The target is a bacterial anti-sigma factor antagonist, with the sequence: MDIRSAGDVKIPVIIPRVDAHTAKEVEAKLNDLVNGGSKRIVCDFSQNDYISSAGLRVFLQMLKIMQKSGGKIVLCSLKPQVKEVFDMAGFSQLFRIFDTEEDAVKEL

The starting binder is a nanobody, numbered sequentially along its chain: QVQLVETGGGLVQPGGSLRLSCTASGFLLEFFDPTWYRQAPGKQRELVAVISSEDGSTNYTDSVRGRFTISRDNTKNMVYLQMNSLKPEDTAVYYCNVDLISSWGQGTQVTVSS

In silico complex, binder last:
């Protein structure tokens, strides 16, 4: 999973398929960012085609961690089918979701 | 829309039992920690029971421990409160809620009277 930076904003590029198998890798990488002191994270979903319930749980856990630490985590560039999964789970009310990385970085 | 609907309340004699249900819609309850609260007239809303989405562990306020049991059915998107050995002090409107989603239902009235 590639990670880009824009100043102090970290931009993990979410892998095409986040399922029960790959969700652990995504979780480990996101935890590394937080343990490294990152306070501003923009998750780029532009390459993500699929997310399972295990994947959703990873992002919810990261939201809780960032809220406790005073940091921020936002999402951008969700494809319509992935956005629908977030909507059905009720996650669209919890996460700030932007159309583009540029908009997301601007709001952090 | 996000909605939580409480059912199962009623009038019961001391020592009786009721089972409350909470149906969630617009979100998947399995990702959250469902919590039962209650509010008696003129009192603050208080936590009654919570069940963790992480490990299924439960916690209860002292006044209900051993008498109430919280449980969940993720396939039905529901959480329950089994209330046994009911006392007049349990009289309240009971609510279910989840942290991180700020949506309260109308609650369900439980009245325990001799």
């Amino acid at each position: 999973m590639d990670i880009r930076s824009a100043g102090d904003v970290k931009i993990p590029v979410i892998i095409p398929r986040v399922d029960a198998h790959t969700a652990k890798e995504v979780e480990a990488k996101l935890n590394d960012l937080v343990n490294g002191g990152s306070k501003r994270i923009v998750c780029d979903f532009s390459q993500n085609d699929y997310i399972s319930s295990a994947g959703l749980r990873v992002f919810l856990q990261m939201l809780k961690i960032m809220q406790k630490s005073g940091g921020k985590i936002v999402l951008c560039s969700l494809k319509p089918q992935v956005k629908e999964v977030f909507d059905m789970a009720g996650f669209s009310q919890l996460f700030r979701i932007f159309d583009t990385e540029e908009d997301a970085v601007k709001e952090l | 829309q996000v909605q939580l609907v409480e059912t199962g309340g009623g009038l019961v004699q001391p020592g009786g039992s009721l089972r409350l249900s909470c149906t969630a819609s617009g979100f998947l309850l399995e990702f959250f920690d469902p919590t039962w609260y209650r509010q008696a007239p003129g009192k603050q809303r208080e936590l009654v029971a919570v069940i963790s989405s992480e490990d299924g562990s439960t916690n209860y306020t002292d006044s209900v421990r051993g008498r109430f049991t919280i449980s969940r059915d993720n396939t039905k998107n529901m959480v329950y409160l089994q209330m046994n050995s009911l006392k007049p002090e349990d009289t309240a409107v009971y609510y279910c809620n989840v942290d991180l989603i700020s949506s309260w239902g109308q609650g369900t009235q439980v009245t325990v009277s001799s």

Every structure and outcome here is a computed prediction, and none has been tested by experiment.

Would F31H help or hurt the interaction with the target? Hurt, the prediction says. The binder's Phe31, in CDR1, rests against Ser53, Leu56, Arg57 and Phe91 on the target's helices. With histidine there, no reliable binding pose emerges. A polar ring is probably a poor partner for the oily leucine and phenylalanine in this patch. The starting design remains the parent, the best so far, on which each round builds.

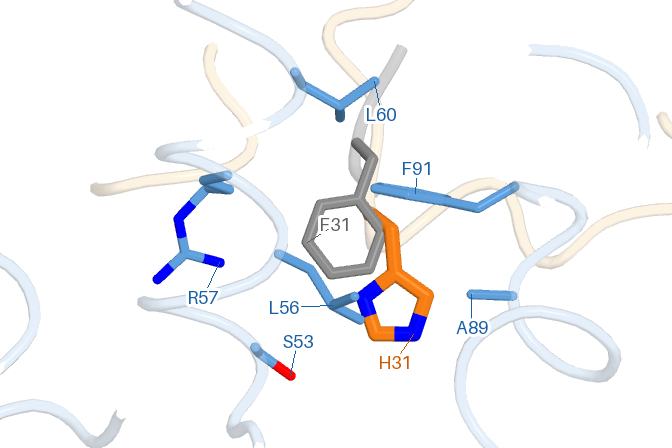
F31H near the target's Leu56, Arg57 and Phe91, with the old side chain gray, the new one orange and target residues blue. Only one of the repeated predictions is pictured each time, with dashes for its possible hydrogen bonds; a bond that most other predictions lack is treated as absent in the text.

Does L28I+F31E disrupt the binder's association with the target? Yes, association is predicted to suffer. In the parent, Leu28 of CDR1 lies against the target's Ala89, and their backbones share a hydrogen bond. The variant cannot be placed with confidence. Burying glutamate's charge beside the target's Leu56 and Phe91 could be costly, though isoleucine's branching at 28 may also matter.

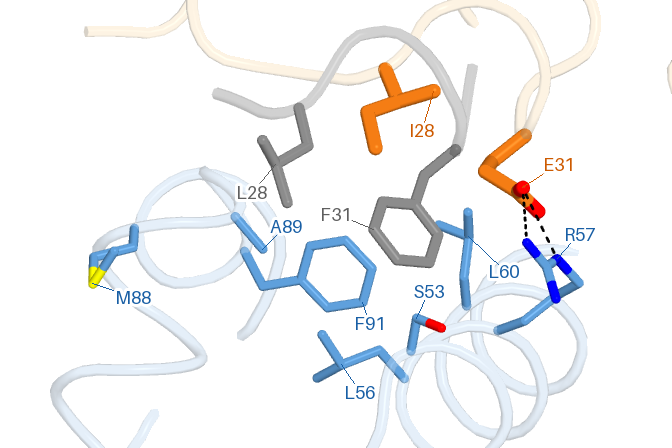
L28I+F31E with the target's Leu56, Arg57, Ala89 and Phe91.

Is S53G a gain-of-affinity substitution? No, predicted affinity is about the same. The binder's Ser53, in CDR2, only grazes the target's Arg57, whereas glycine makes a backbone hydrogen bond to it. Meanwhile, the binder's Leu100 loses contact with the target's Leu94. The two effects may cancel, and the parent stays.

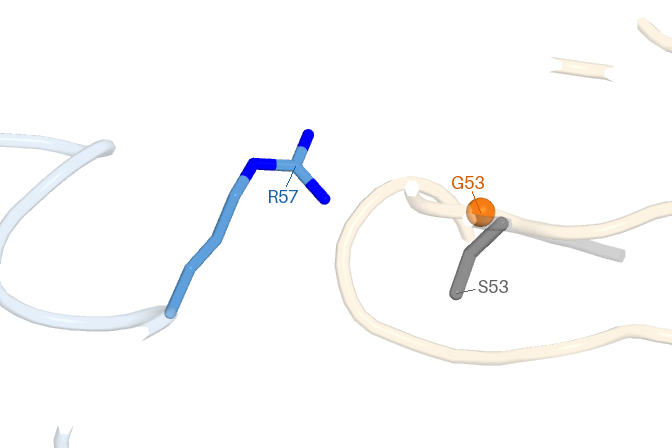
S53G beside the target's Arg57.

Would L28Q+F31M help or hurt? It is expected to hurt. Glutamine puts a polar amide where leucine meets the target's Ala89, and methionine replaces the ring at 31 with a flexible chain. The pose becomes uncertain, and the damage cannot be assigned to either change alone.

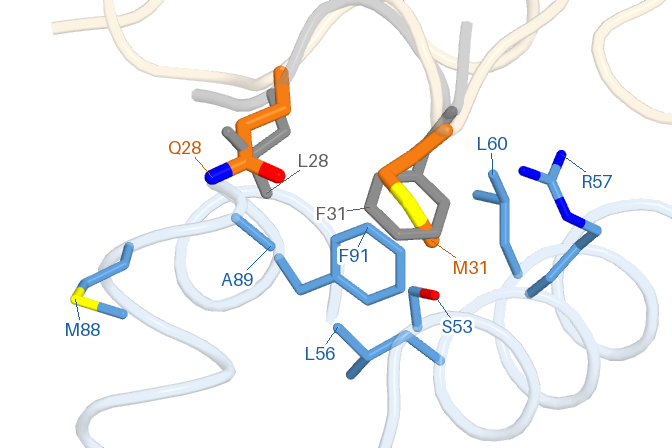
L28Q+F31M with the target's Leu56, Arg57, Ala89 and Phe91.

Does F31V+L100M disrupt association? No, the model predicts that it promotes it. The smaller Val31 still reaches the target's Leu56, Arg57 and Phe91, though not Ser53. In CDR3, Leu100 touched the target's Lys64 and Leu94, while Met100 lies along Leu60, Leu63 and Lys64.

The binder's Glu30 also gains a hydrogen bond to the target's Ser53, and the binder's own Ser53 gains a backbone hydrogen bond to Arg57, although framework residue Val2 leaves the target's Gln93. A compact side chain at 31 and a pliable one at 100 may let the loops settle better. Both changes enter the parent.

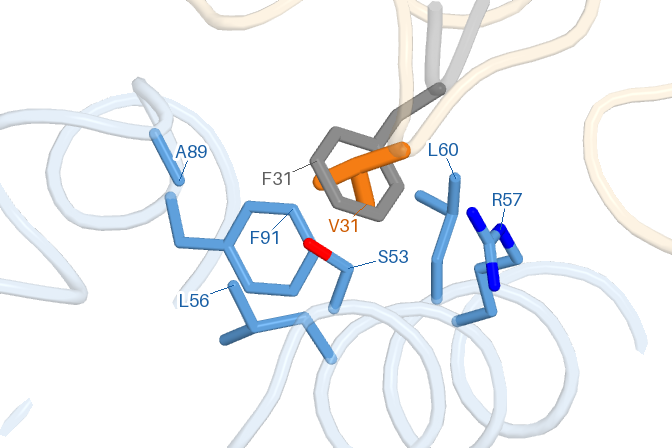
F31V among the target's Leu56, Arg57 and Phe91.

Is D33Y+M100L a gain-of-affinity pair? No, predicted affinity falls sharply. Asp33 in CDR1 has no stable contact with the target, while Met100 covers its Leu60, Leu63 and Lys64. With a bulky tyrosine at 33 and leucine restored at 100, no dependable pose is found. Leucine allowed a pose in the starting design, so the reversal may not be the whole explanation.

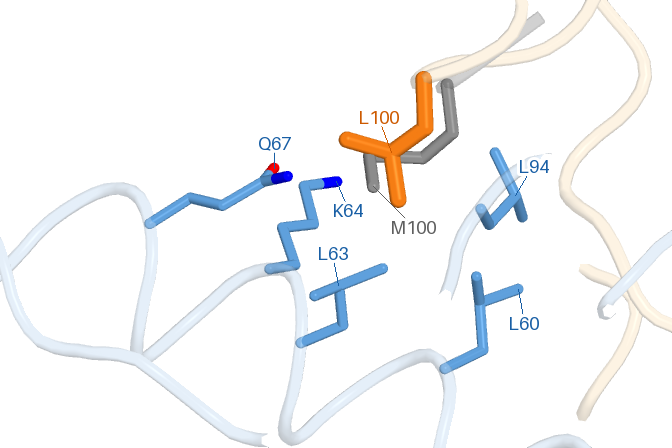
M100L near the target's Leu60, Leu63, Lys64 and Leu94.

Would F27L help or hurt the interaction? Help, according to the prediction. Phenylalanine and leucine at this CDR1 position both just brush the target's Met88, Ala89 and Gly90, so the local contacts do not explain the gain. The binder's Val31 does now reach the target's Ser53, hinting at a small adjustment of the loop. Leu27 is carried forward.

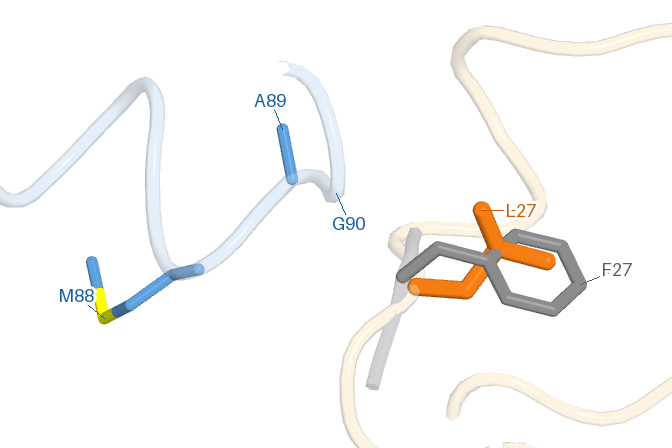
F27L beside the target's Met88, Ala89 and Gly90.

Does G26S+S53K disrupt association? Yes, severely in the model. The binder's Gly26 skims the target's Met88, Ala89 and Gly90, and its Ser53 touches Arg57 and makes a backbone hydrogen bond to it. The variant has no trustworthy pose. Lysine would bring a positive charge next to that arginine, a plausible source of repulsion, but the serine at 26 is not tested separately.

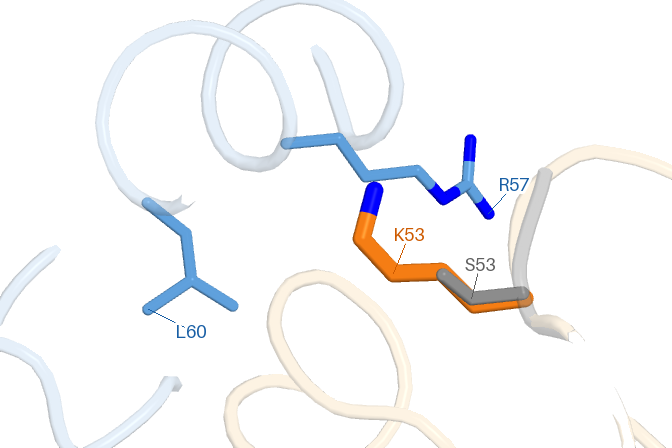
S53K near the target's Arg57 and Leu60, with the variant laid onto the parent's pose.

Is L27Y+D99E a gain-of-affinity pair? No, it reduces predicted affinity. Tyr27 rests on the target's Gly90, which leucine only brushed. In CDR3, Asp99 hardly reached the target's Lys64, whereas the longer glutamate forms a salt bridge with it and presses against both it and Leu60. The binder's Met100 adds a contact with Gln67.

These added contacts do not account for the loss. Since leucine also outperformed phenylalanine, an aromatic ring at 27 may be a liability.

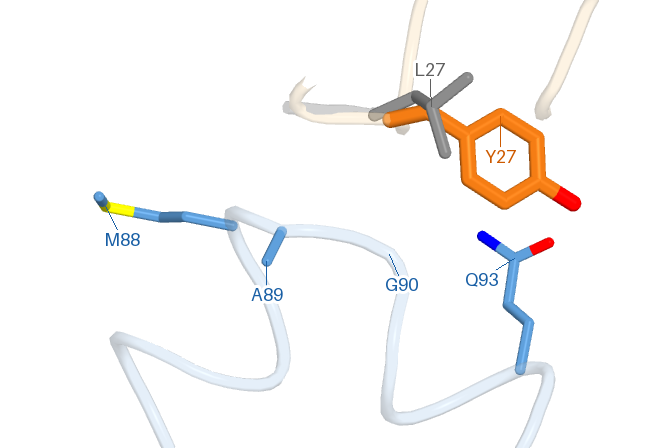
L27Y beside the target's Met88, Ala89, Gly90 and Gln93.

Would L28S+F32W help or hurt? It is predicted to hurt badly. Serine removes most of the side chain lying on the target's Ala89. Tryptophan enlarges CDR1's Phe32, which sits among the target's Leu60, Phe91 and Leu94. No convincing pose remains, perhaps because of a gap at one site, crowding at the other, or both.

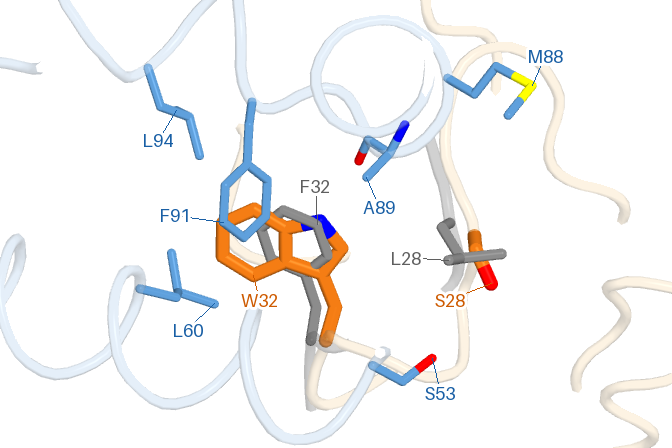
L28S+F32W near the target's Leu60, Ala89, Phe91 and Leu94, with the variant laid onto the parent's pose.

Does D99L+I101R disrupt association? Yes, the computed setback is large. In the parent, these CDR3 residues make only glancing contact, Asp99 with the target's Lys64 and Ile101 with its Leu94. The variant cannot be positioned reliably. It removes a negative charge near a lysine and adds a positive one near a leucine, and either could be unfavorable.

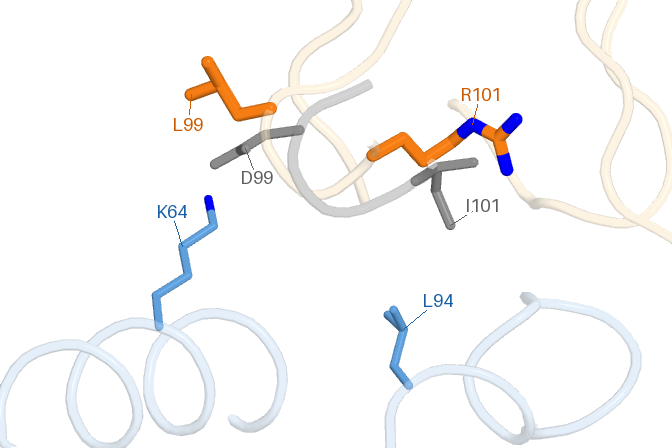
D99L+I101R with the target's Lys64 and Leu94.

Is L27Y+D99N a gain-of-affinity pair? No, expected affinity drops steeply. Tyr27 again rests on the target's Gly90, but neutral Asn99 loses even aspartate's faint contact with Lys64. The binder's Asp33 forms a salt bridge with that lysine, and Met100 picks up the target's Leu60 and Leu94, without rescuing the design. This variant differs from L27Y+D99E only at 99 and falls further, suggesting that a negative charge there is useful.

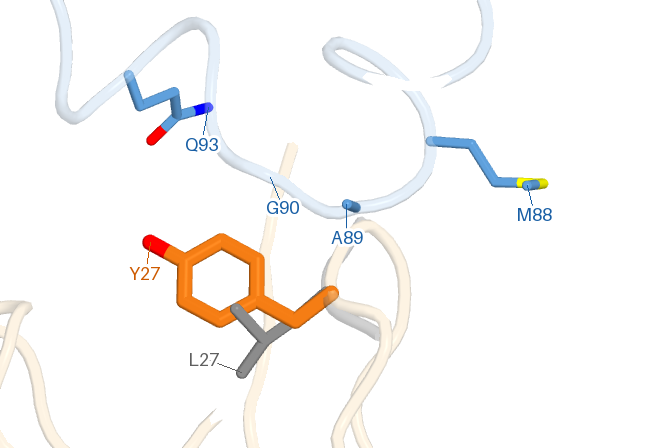
L27Y with the target's Met88, Ala89, Gly90 and Gln93.

Would L27S+S53T help or hurt? Hurt, and by a wide predicted margin. Serine removes the hydrophobic bulk of Leu27 near the target's Met88, Ala89 and Gly90. Threonine adds a branch where the binder's Ser53 lies against the target's Arg57. The model finds no secure pose, so the contacts cannot show which change is responsible.

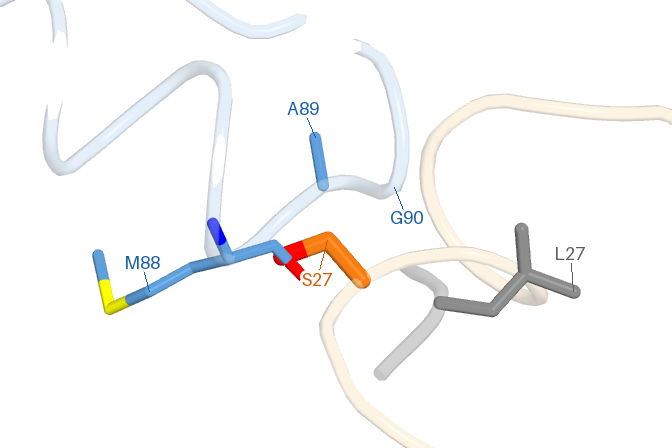
L27S near the target's Met88, Ala89 and Gly90, with the variant laid onto the parent's pose.

Does G26R disrupt association? No, association is predicted to improve. Where glycine only skimmed the surface, Arg26 lies against the target's Met88 and makes a backbone-to-backbone hydrogen bond with Gly90, in a target loop. The binder's Leu27 gains a similar bond with Met88, and its Ile101 now leans on Gln93.

Together with the existing bond from Leu28 to Ala89, three consecutive binder residues now pair with the target's backbone. Arginine's long chain may steady this arrangement, and no salt bridge is seen for it. The change joins the parent.

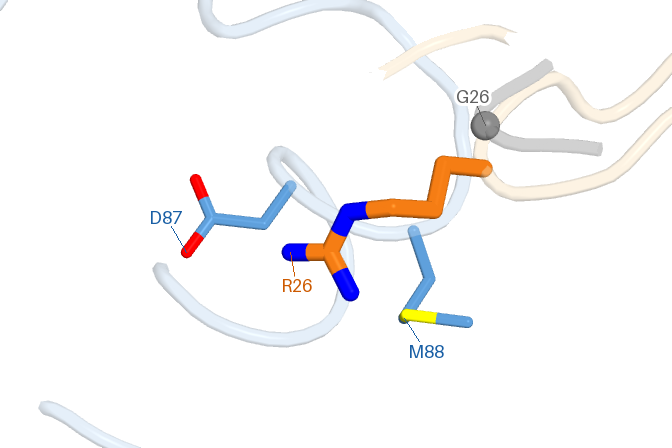
G26R beside the target's Asp87 and Met88.

Is E54L a gain-of-affinity substitution? No, computed affinity is essentially unchanged. Glu54 in CDR2 hydrogen-bonds to the target's Gln61, while leucine finds no lasting contact. The bond seems to be worth little, perhaps because water can satisfy the same groups. The parent keeps glutamate.

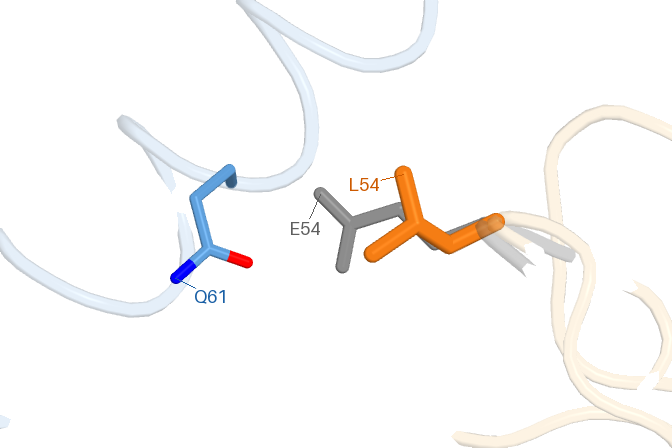
E54L beside the target's Gln61.

Would V31F help or hurt? It is predicted to hurt greatly. Phenylalanine touches the same target residues as valine: Ser53, Leu56, Arg57 and Phe91. The differences lie with its neighbors. The binder's Glu30 loses its hydrogen bonds to the target's Ser53 and Arg57, and Phe32 comes away from Leu60.

New contacts from the binder's Val2 to Gln93 and Met100 to Leu94 do not compensate. The larger ring probably props the loop away from the target. This single change shows that valine matters in its own right in this parent, and Val31 stays.

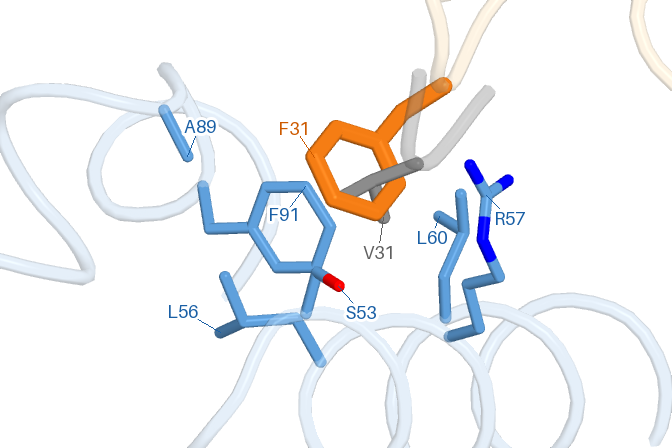
V31F among the target's Ser53, Leu56, Arg57 and Phe91.

The best design overall carries G26R+F27L+F31V+L100M. It is predicted to bind far better than the starting nanobody, with moderate confidence in the modelled interface. Its sequence is: QVQLVETGGGLVQPGGSLRLSCTASRLLLEVFDPTWYRQAPGKQRELVAVISSEDGSTNYTDSVRGRFTISRDNTKNMVYLQMNSLKPEDTAVYYCNVDMISSWGQGTQVTVSS

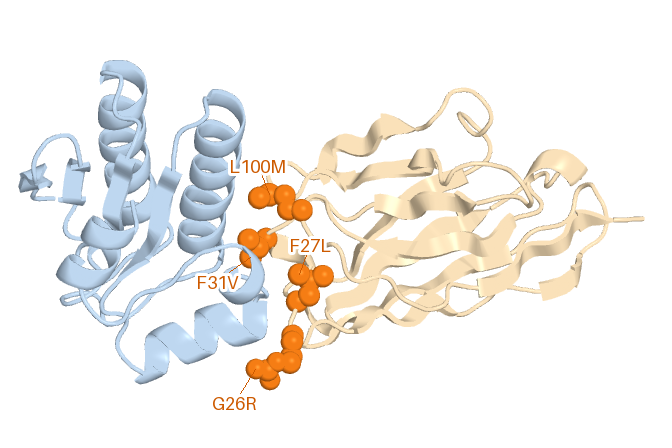
The final complex, with the target pale blue, the binder pale orange and side chains that differ from the start as orange spheres.

So what does this target want from a binder? The predictions favor a CDR1 that does most of the work. Arg26, Leu27 and Leu28 pair with the backbone of the target's Met88, Ala89 and Gly90, and Glu30 hydrogen-bonds to its Ser53 and Arg57. A small hydrophobic valine at 31 and a phenylalanine at 32 cover the helical patch of Leu56, Leu60, Phe91 and Leu94. In CDR3, the favored design has a flexible methionine at 100 against the target's Leu63 and Lys64, a hydrophobic isoleucine at 101 against Gln93 and Leu94, and an acidic residue at 99. In CDR2, small residues are tolerated at 53, and position 54 appears to matter little.

The predictions disfavor phenylalanine or histidine at 31 and an aromatic ring at 27. On the weaker evidence of paired changes, they also discourage replacing Leu28, enlarging the residues at 32 or 53, and placing a positive charge at 101. Throughout, they favor side chains that let the whole loop sit well over those that simply add contacts.